Nanobody design review: a bacterial DUF4248 domain-containing protein

Target sequence: MKQEEPKFELRGYTTKELTKMYKCSYKTWRTWIDPHKDKIGERRGHTYTIIQVKCIVDILGYPDLDAA

Starting nanobody, numbered sequentially along the chain: QVQLQESGGGLVQAGGSLRLSCAASGNIYIVLPMGWYRQAPGKERELVASIADTGITNYADSVKGRFTISRDNAKNTVYLQMNSLKPEDTAVYYCAAAAAPEGSVTPDRIIVSYYWGQGTQVTVSS

In silico complex, binder last:
């Protein structure tokens, strides 16, 4: 049985958008991201590019799809 | 459009090992990260391990050093080798993948859907 499938647009996002998607604080976000800074690269201003977002998703796994 | 087929769960004694497999099939443009989540009764589902199409891995702290994730990109299949199993590893393990079906790609974005397997029970007895 299939429900409505959630979708994720793999595109550029701000840090604020990503913390919402991962349901974490900015402090927690930094603890997750900082060890992988070499792979992810620097933000451009306050936004991650599509390539950086793909790298983040590759490292962190999927954002939580289900809000119970 | 995309189906995930899990196998390899079961009952094992503490300290033992299991190997889970999950194959993705269907009308696929690309399969991006694949991985495993688990959910024990009365608890929230949690990430166990994930592996990108590029090979980048991620593990929950509770399984680091004991579990190893790998993938075969030619078969769109992910494997989870679970060693040194503990009773607290008991849960339903769900395969998950982020994948883009055919026709979901533009130059500036890819629409990625999340797909889930049916779950396979892993029970670790003391």
């Amino acid at each position: 049985m299939k429900q409505e499938e959630p979708k994720f647009e793999l595109r550029g996002y701000t840090t604020k958008e990503l913390t919402k998607m991962y349901k974490c604080s900015y402090k927690t976000w930094r603890t997750w991201i900082d060890p992988h800074k070499d792979k992810i690269g620097e933000r451009r201003g306050h936004t991650y590019t599509i390539i950086q977002v793909k790298c983040i998703v590759d490292i962190l796994g999927y954002p939580d799809l289900d809000a119970a | 459009q995309v189906q995930l087929q899990e196998s390899g769960g079961g009952l094992v004694q503490a300290g033992g090992s299991l190997r889970l497999s999950c194959a993705a099939s269907g009308n696929i443009y690309i399969v991006l990260p694949m991985g495993w989540y688990r959910q024990a009764p009365g608890k929230e589902r949690e990430l166990v391990a994930s592996i990108a199409d590029t090979g980048i891995t991620n593990y929950a702290d509770s399984v680091k050093g004991r579990f190893t994730i790998s993938r075969d990109n030619a078969k769109n299949t992910v494997y989870l080798q679970m060693n040194s199993l503990k009773p607290e590893d008991t849960a339903v393990y769900y395969c998950a993948a982020a994948a883009a079906p055919e026709g979901s790609v533009t130059p500036d974005r890819i629409i990625v859907s999340y797909y889930w397997g049916q779950g396979t029970q892993v029970t670790v007895s003391s």

All structures and outcomes described here were predicted by computation, and none was measured in an experiment.

1. D53N, in the nanobody's CDR2, reduced predicted binding relative to the starting design, which served as the first reference. The mutation removed a negative charge while keeping nearly the same shape. Neither design could be placed reliably on the target, so the loss could not be traced to a particular contact.

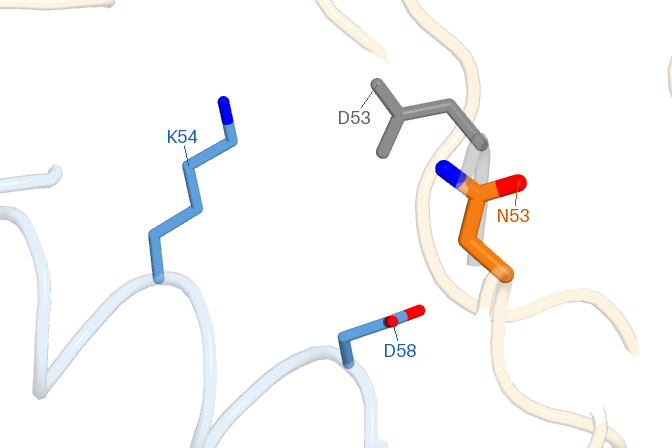
D53N is shown with target K54 and D58, with the old side chain in gray, the new one in orange and target residues in blue. Only one of the repeated predictions is pictured each time, with dashes for its possible hydrogen bonds; some don't hold up in repeat predictions, and the text doesn't count them.

2. V105I and S113F, made together in CDR3, had a negative predicted effect. Both added hydrophobic bulk, and the second also removed a hydroxyl. The binding pose was uncertain before and after, and this variant could not separate the two mutations.

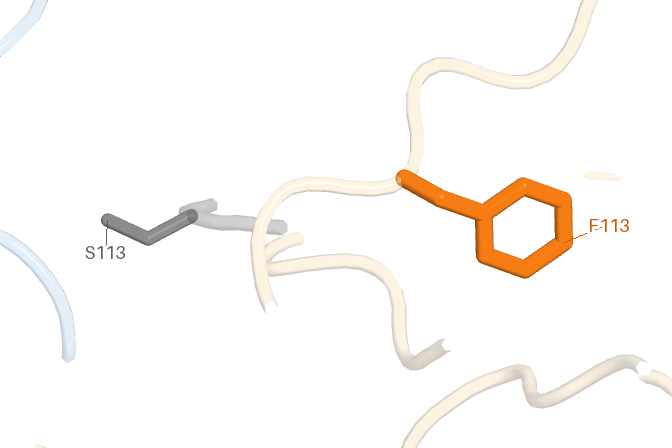
S113F is shown with the old binder laid onto the new pose, and no target residue is near enough to be drawn.

3. L32T, in CDR1, left predicted binding essentially unchanged. A smaller, partly polar side chain was tolerated in place of leucine, but the nanobody still had no dependable position on the target. The starting design remained the reference.

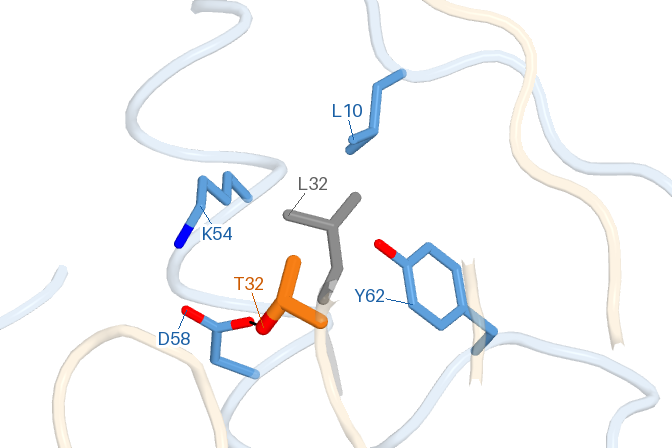
L32T is shown with target L10, K54, D58 and Y62.

4. L32Q, at the same position, was expected to hurt binding. Glutamine is longer and more flexible than threonine and ends in a polar amide. With the pose unresolved, there were no trustworthy contacts to explain why the two polar replacements differed.

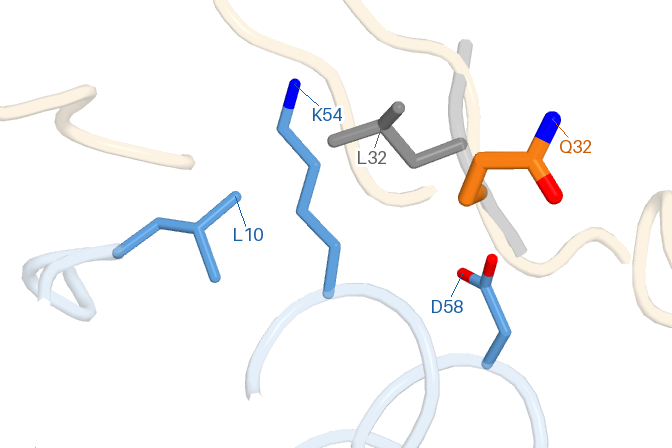
L32Q is shown with target L10, K54 and D58.

5. S113F, this time alone, reduced predicted binding. The phenylalanine was therefore unfavorable without V105I, whose own effect stayed unknown. Again no reliable pose emerged.

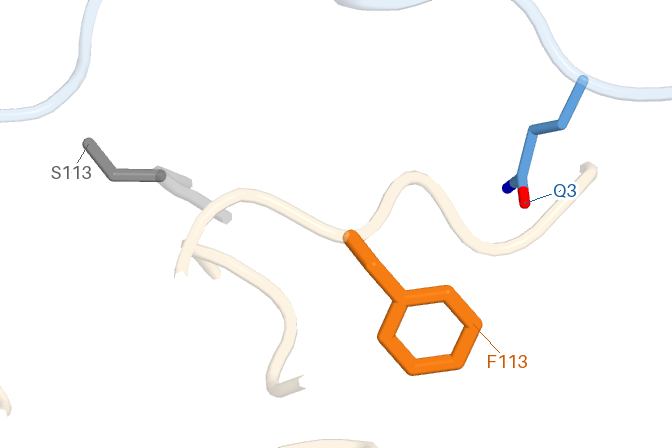
S113F is shown with target Q3, with the old binder laid onto the new pose.

6. For Y114I, in CDR3, the predicted effect was negative. The mutation exchanged an aromatic ring and its hydroxyl for a branched aliphatic group. Either feature might have mattered, but neither design was docked with enough confidence to say.

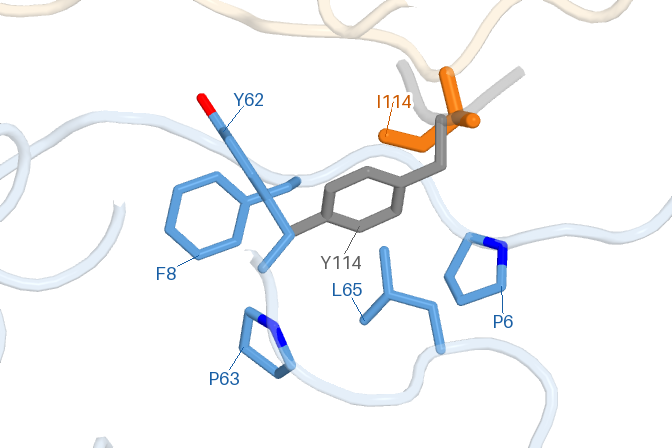
Y114I is shown with target P6, F8, Y62, P63 and L65.

7. S113M also lowered predicted binding, with the pose still uncertain. Flexible methionine had now joined aromatic phenylalanine in doing worse than serine, suggesting that this CDR3 position was poorly suited to large hydrophobic side chains.

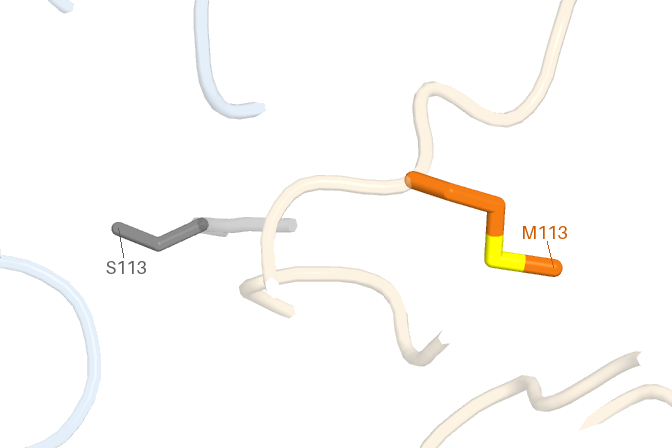
S113M is shown with the old binder laid onto the new pose, and no target residue lies within drawing range.

8. A52S, in CDR2, improved predicted binding and became the reference. The nanobody now took up a credible pose, with S52 resting against D58 on a target helix. A small hydroxyl-bearing side chain plausibly suited that acidic neighbor better than a methyl group did, although no hydrogen bond between them was identified. In this pose, CDR3 residues I110 and V112 formed backbone hydrogen bonds with target L10 and F8, respectively, much as neighboring strands do in a sheet.

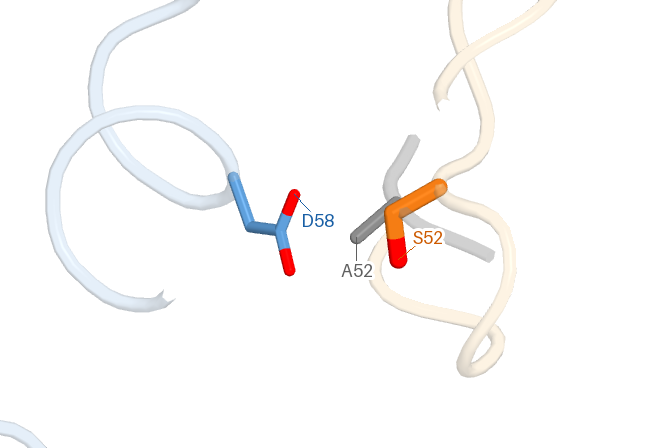
A52S is shown with target D58.

9. Y114F made no appreciable difference to predicted binding. Y114 had lain against target P6, F8, Y62, D64 and L65 and hydrogen-bonded to the backbone of target P63. Phenylalanine kept the contacts with P6, F8 and Y62 but gave up the rest. Elsewhere, binder L32 lost target Y62, and framework residues Y37 and R45 lost their contact with target D66 and hydrogen bond to the target A68 backbone, respectively. New contacts from binder I111 to target E9 and binder V112 to target L10 may have offset these losses. The reference kept its tyrosine.

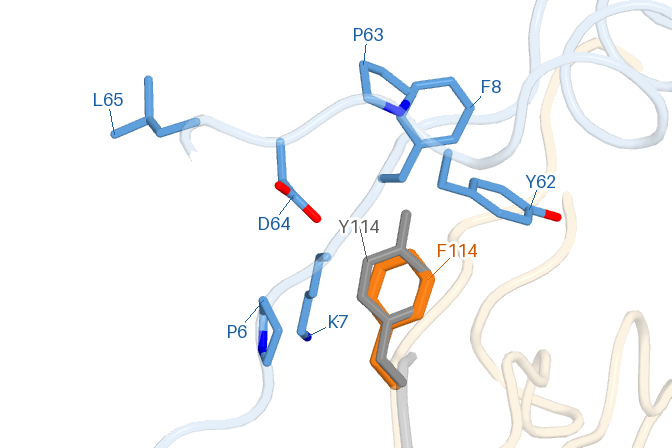
Y114F is shown with target P6, K7, F8, Y62, P63, D64 and L65.

10. With L32M, predicted binding fell sharply. L32 had leaned on the ring of target Y62, whereas the methionine variant could no longer be placed with confidence. Hydrophobicity alone was apparently not enough here. Side-chain shape or flexibility may have mattered, but the contacts did not account for so large a drop.

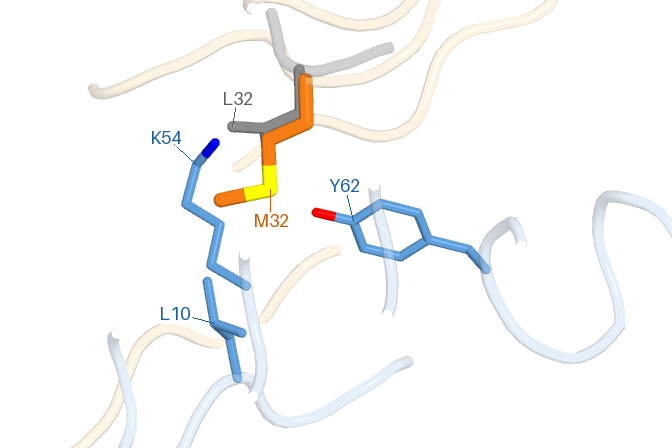
L32M is shown with target L10, K54 and Y62.

11. I110E, in CDR3, had a strongly negative predicted effect. I110 had engaged target L10 through both a backbone hydrogen bond and nonpolar packing, and with glutamate the pose became unreliable. A carboxylate is costly to shield from water beside a leucine, so the mutation probably undermined the packing that supported the strand pairing.

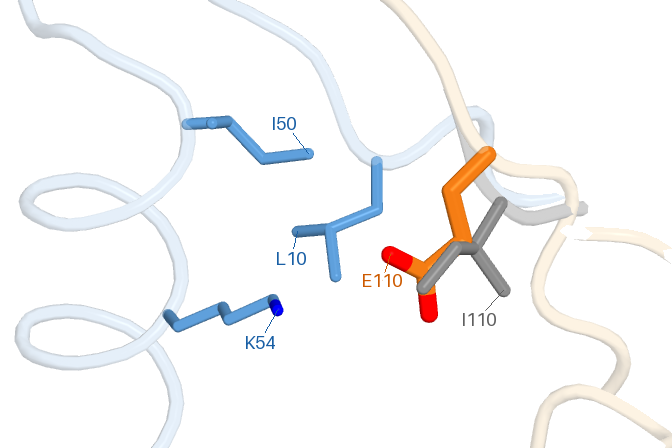
I110E is shown with target L10, I50 and K54.

12. V112I, also in CDR3, reduced predicted binding. Isoleucine kept the backbone hydrogen bond to target F8 and, like valine, sat against the rings of target F8 and Y62. The unchanged contacts did not explain the result. One possibility was that valine already filled the space and the added carbon fitted less comfortably.

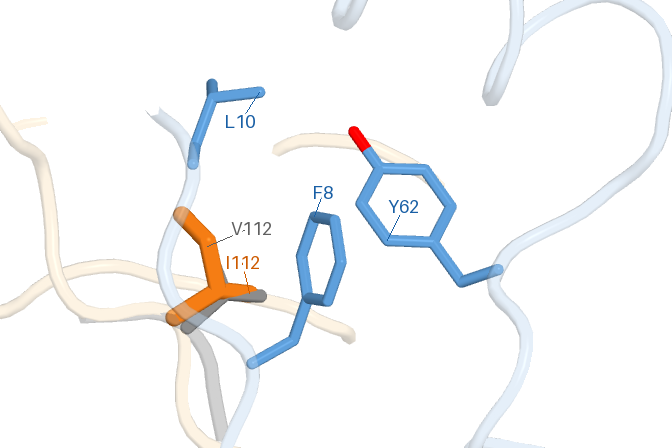
V112I is shown with target F8, L10 and Y62.

13. A98D and I111V, combined in CDR3, were expected to hurt binding severely. A98 had nestled against target Y62 and I111 against target K7, but the variant had no convincing pose. Putting a charge where a methyl group had met an aromatic ring was the more drastic chemical change. Shortening I111 could also have contributed, and neither mutation was tested alone.

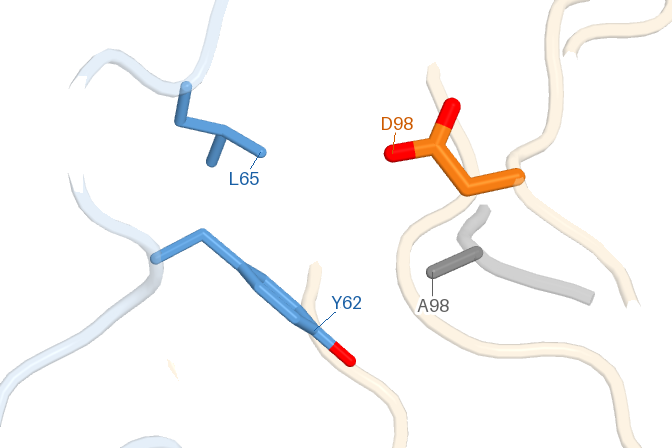
A98D is shown with target Y62 and L65.

14. V112T with S113Y greatly reduced predicted binding. V112 had been both paired with the backbone of target F8 and seated against target F8 and Y62, while S113 only grazed target P6 and K7. After the mutations the pose was no longer reliable. Threonine brought a hydroxyl into a nonpolar contact, and tyrosine added bulk where phenylalanine and methionine had been unfavorable, so either or both could have been responsible.

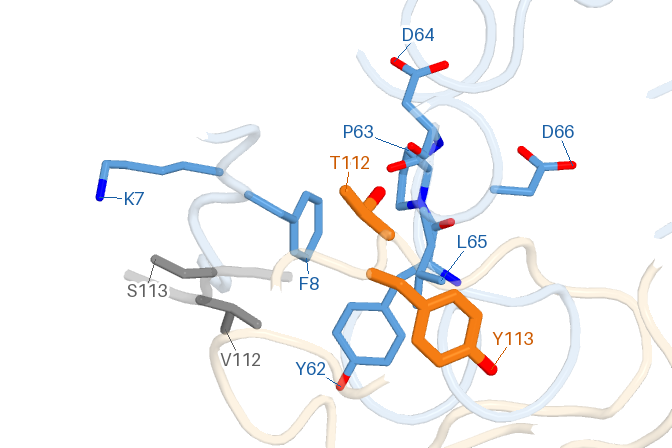
V112T and S113Y are shown with target K7, F8, Y62, P63, D64, L65 and D66, with the variant laid onto the earlier design's pose.

15. L32F with S113N had a positive predicted effect, and both were carried into the new reference alongside A52S. Where L32 had met only target Y62, F32 also reached target L10 and K54. A broad, rigid ring could plausibly cover the leucine and the aliphatic stem of the lysine in a way that the earlier side chains could not. N113, like serine, just brushed target P6 and K7. The contacts pointed toward F32, but without the single mutations the gain belonged to the pair.

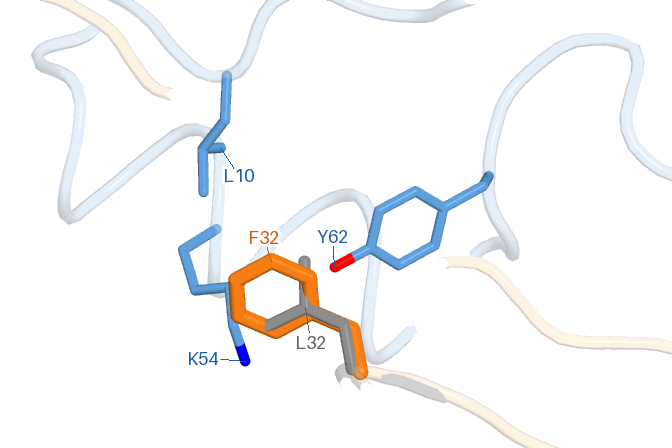
L32F is shown with target L10, K54 and Y62.

16. Y114F, repeated on this reference, reduced predicted binding. Y114 had contacted target F8, Y62, P63, D64 and L65. Phenylalanine kept F8, Y62 and L65 and picked up target P6 and K7, but lost P63 and D64, including the hydrogen bond to the P63 backbone. Binder F32 also parted from target Y62, binder Y37 from target D66, and binder R45 from the target A68 backbone. These losses resembled those in variant 9, but without the gains at binder I111 and V112. The tyrosine hydroxyl probably helped hold this side of the interface, with the cost of removing it depending on the surrounding sequence.

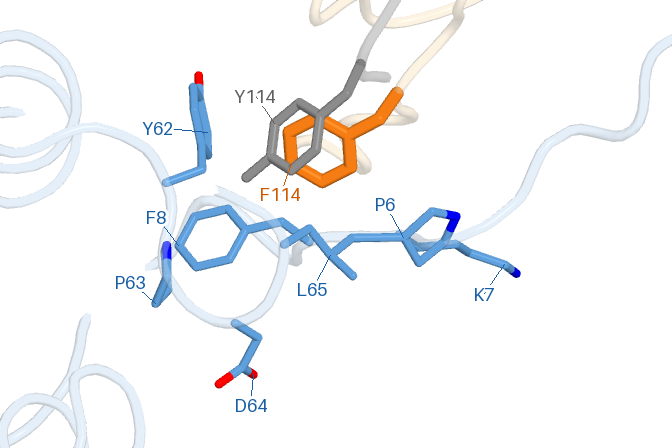
Y114F is shown with target P6, K7, F8, Y62, P63, D64 and L65.

17. D108E, in CDR3, was about neutral for predicted binding and was not kept. D108 had made only glancing contact with target L10, R11 and I50, and E108 remained just as peripheral, skimming L10 and R11. The longer acid formed no salt bridge with R11. Binder R109 lost its contact with target E9 at no evident cost.

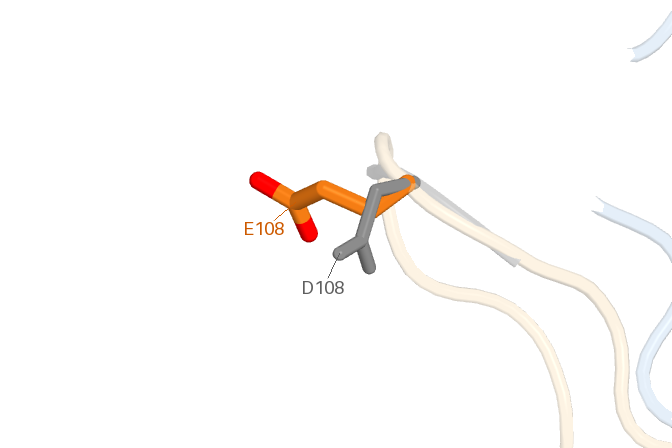
D108E is shown with no target residue close enough to be drawn.

18. P33Y, in CDR1, improved predicted binding and was added to the reference. Proline had touched only target Y62, whereas tyrosine spread across target G61, Y62 and L65. Binder Y37 gained a contact with target L65, and in CDR2, T54 formed a hydrogen bond to target D58 while I56 met target I59. In exchange, binder F32 lost target Y62, and binder R45 and W116 lost their contacts with target A68. The larger ring probably filled out the nonpolar surface around Y62 and L65 and let CDR2 settle against the target helix.

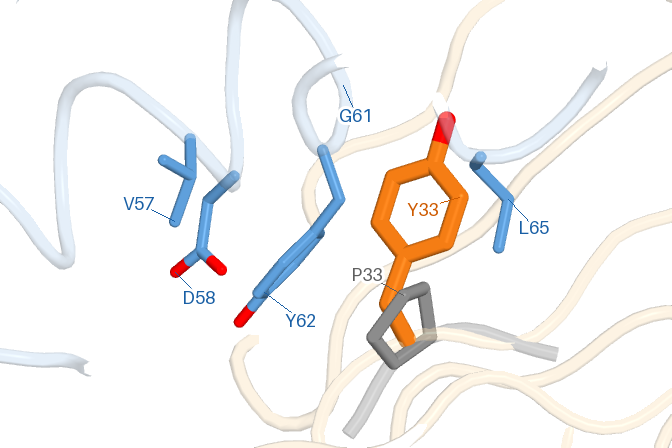
P33Y is shown with target V57, D58, G61, Y62 and L65.

19. Y33F left predicted binding about where it was, so tyrosine was retained. Phenylalanine held on to target Y62 and L65 and lost only the contact with target G61. This suggested that the benefit at position 33 came mainly from the aromatic ring, with little need for the hydroxyl.

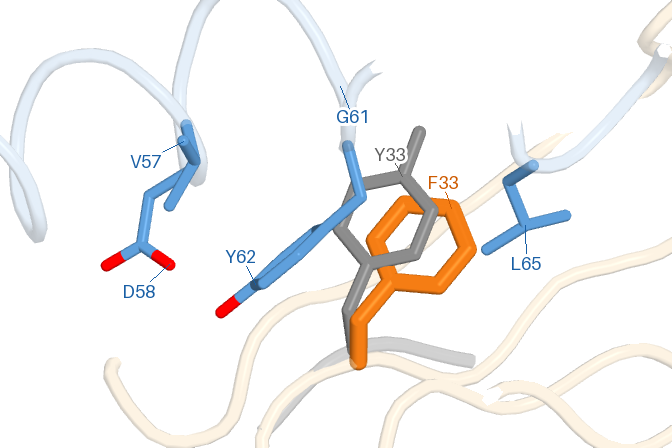
Y33F is shown with target V57, D58, G61, Y62 and L65.

The best design overall was variant 18, which carried L32F, P33Y, A52S and S113N. Its predicted binding was greatly improved over the start, although the modelled interface was only moderately confident.

Final sequence: QVQLQESGGGLVQAGGSLRLSCAASGNIYIVFYMGWYRQAPGKERELVASISDTGITNYADSVKGRFTISRDNAKNTVYLQMNSLKPEDTAVYYCAAAAAPEGSVTPDRIIVNYYWGQGTQVTVSS

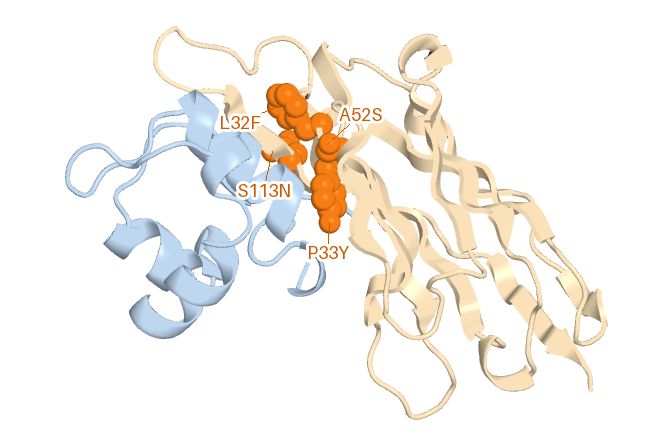
The whole final complex is shown with the target in pale blue, the binder in pale orange and the side chains that differ from the start as orange spheres.

On this target, the predictions favored a CDR3 that paired with the strand at target F8 and L10 while covering the nonpolar surface extending to target Y62 and L65. Binder I110 and V112 supplied the backbone pairing, with a hydrophobic side chain preferred at 110 and valine preferred over isoleucine at 112. Binder R109 and I111 lay along target E9. Tyrosine was the safest choice at binder position 114, where it combined broad packing with a hydrogen bond to the target P63 backbone.

In CDR1, the predictions favored an aromatic ring at 33, either tyrosine or phenylalanine, over target Y62 and L65. Phenylalanine at 32 covered target L10 and K54, though it was tested only together with asparagine at 113. CDR2 met the target helix with mostly small, polar side chains: S52 and T54 at target D58, and I56 and N58 at target I59. Binder D53 formed a salt bridge with target K54 and appeared worth keeping despite the like charge of target D58 nearby. Framework Y37, R45 and W116 completed the interface around target L65 and D66.

The predictions argued against an acid at binder position 110, large hydrophobic residues at 113, isoleucine at 114, and methionine or glutamine at 32. They also favored leaving the small, nonpolar A98 and V112 against target Y62, although the evidence against charged or polar replacements there came only from paired mutations.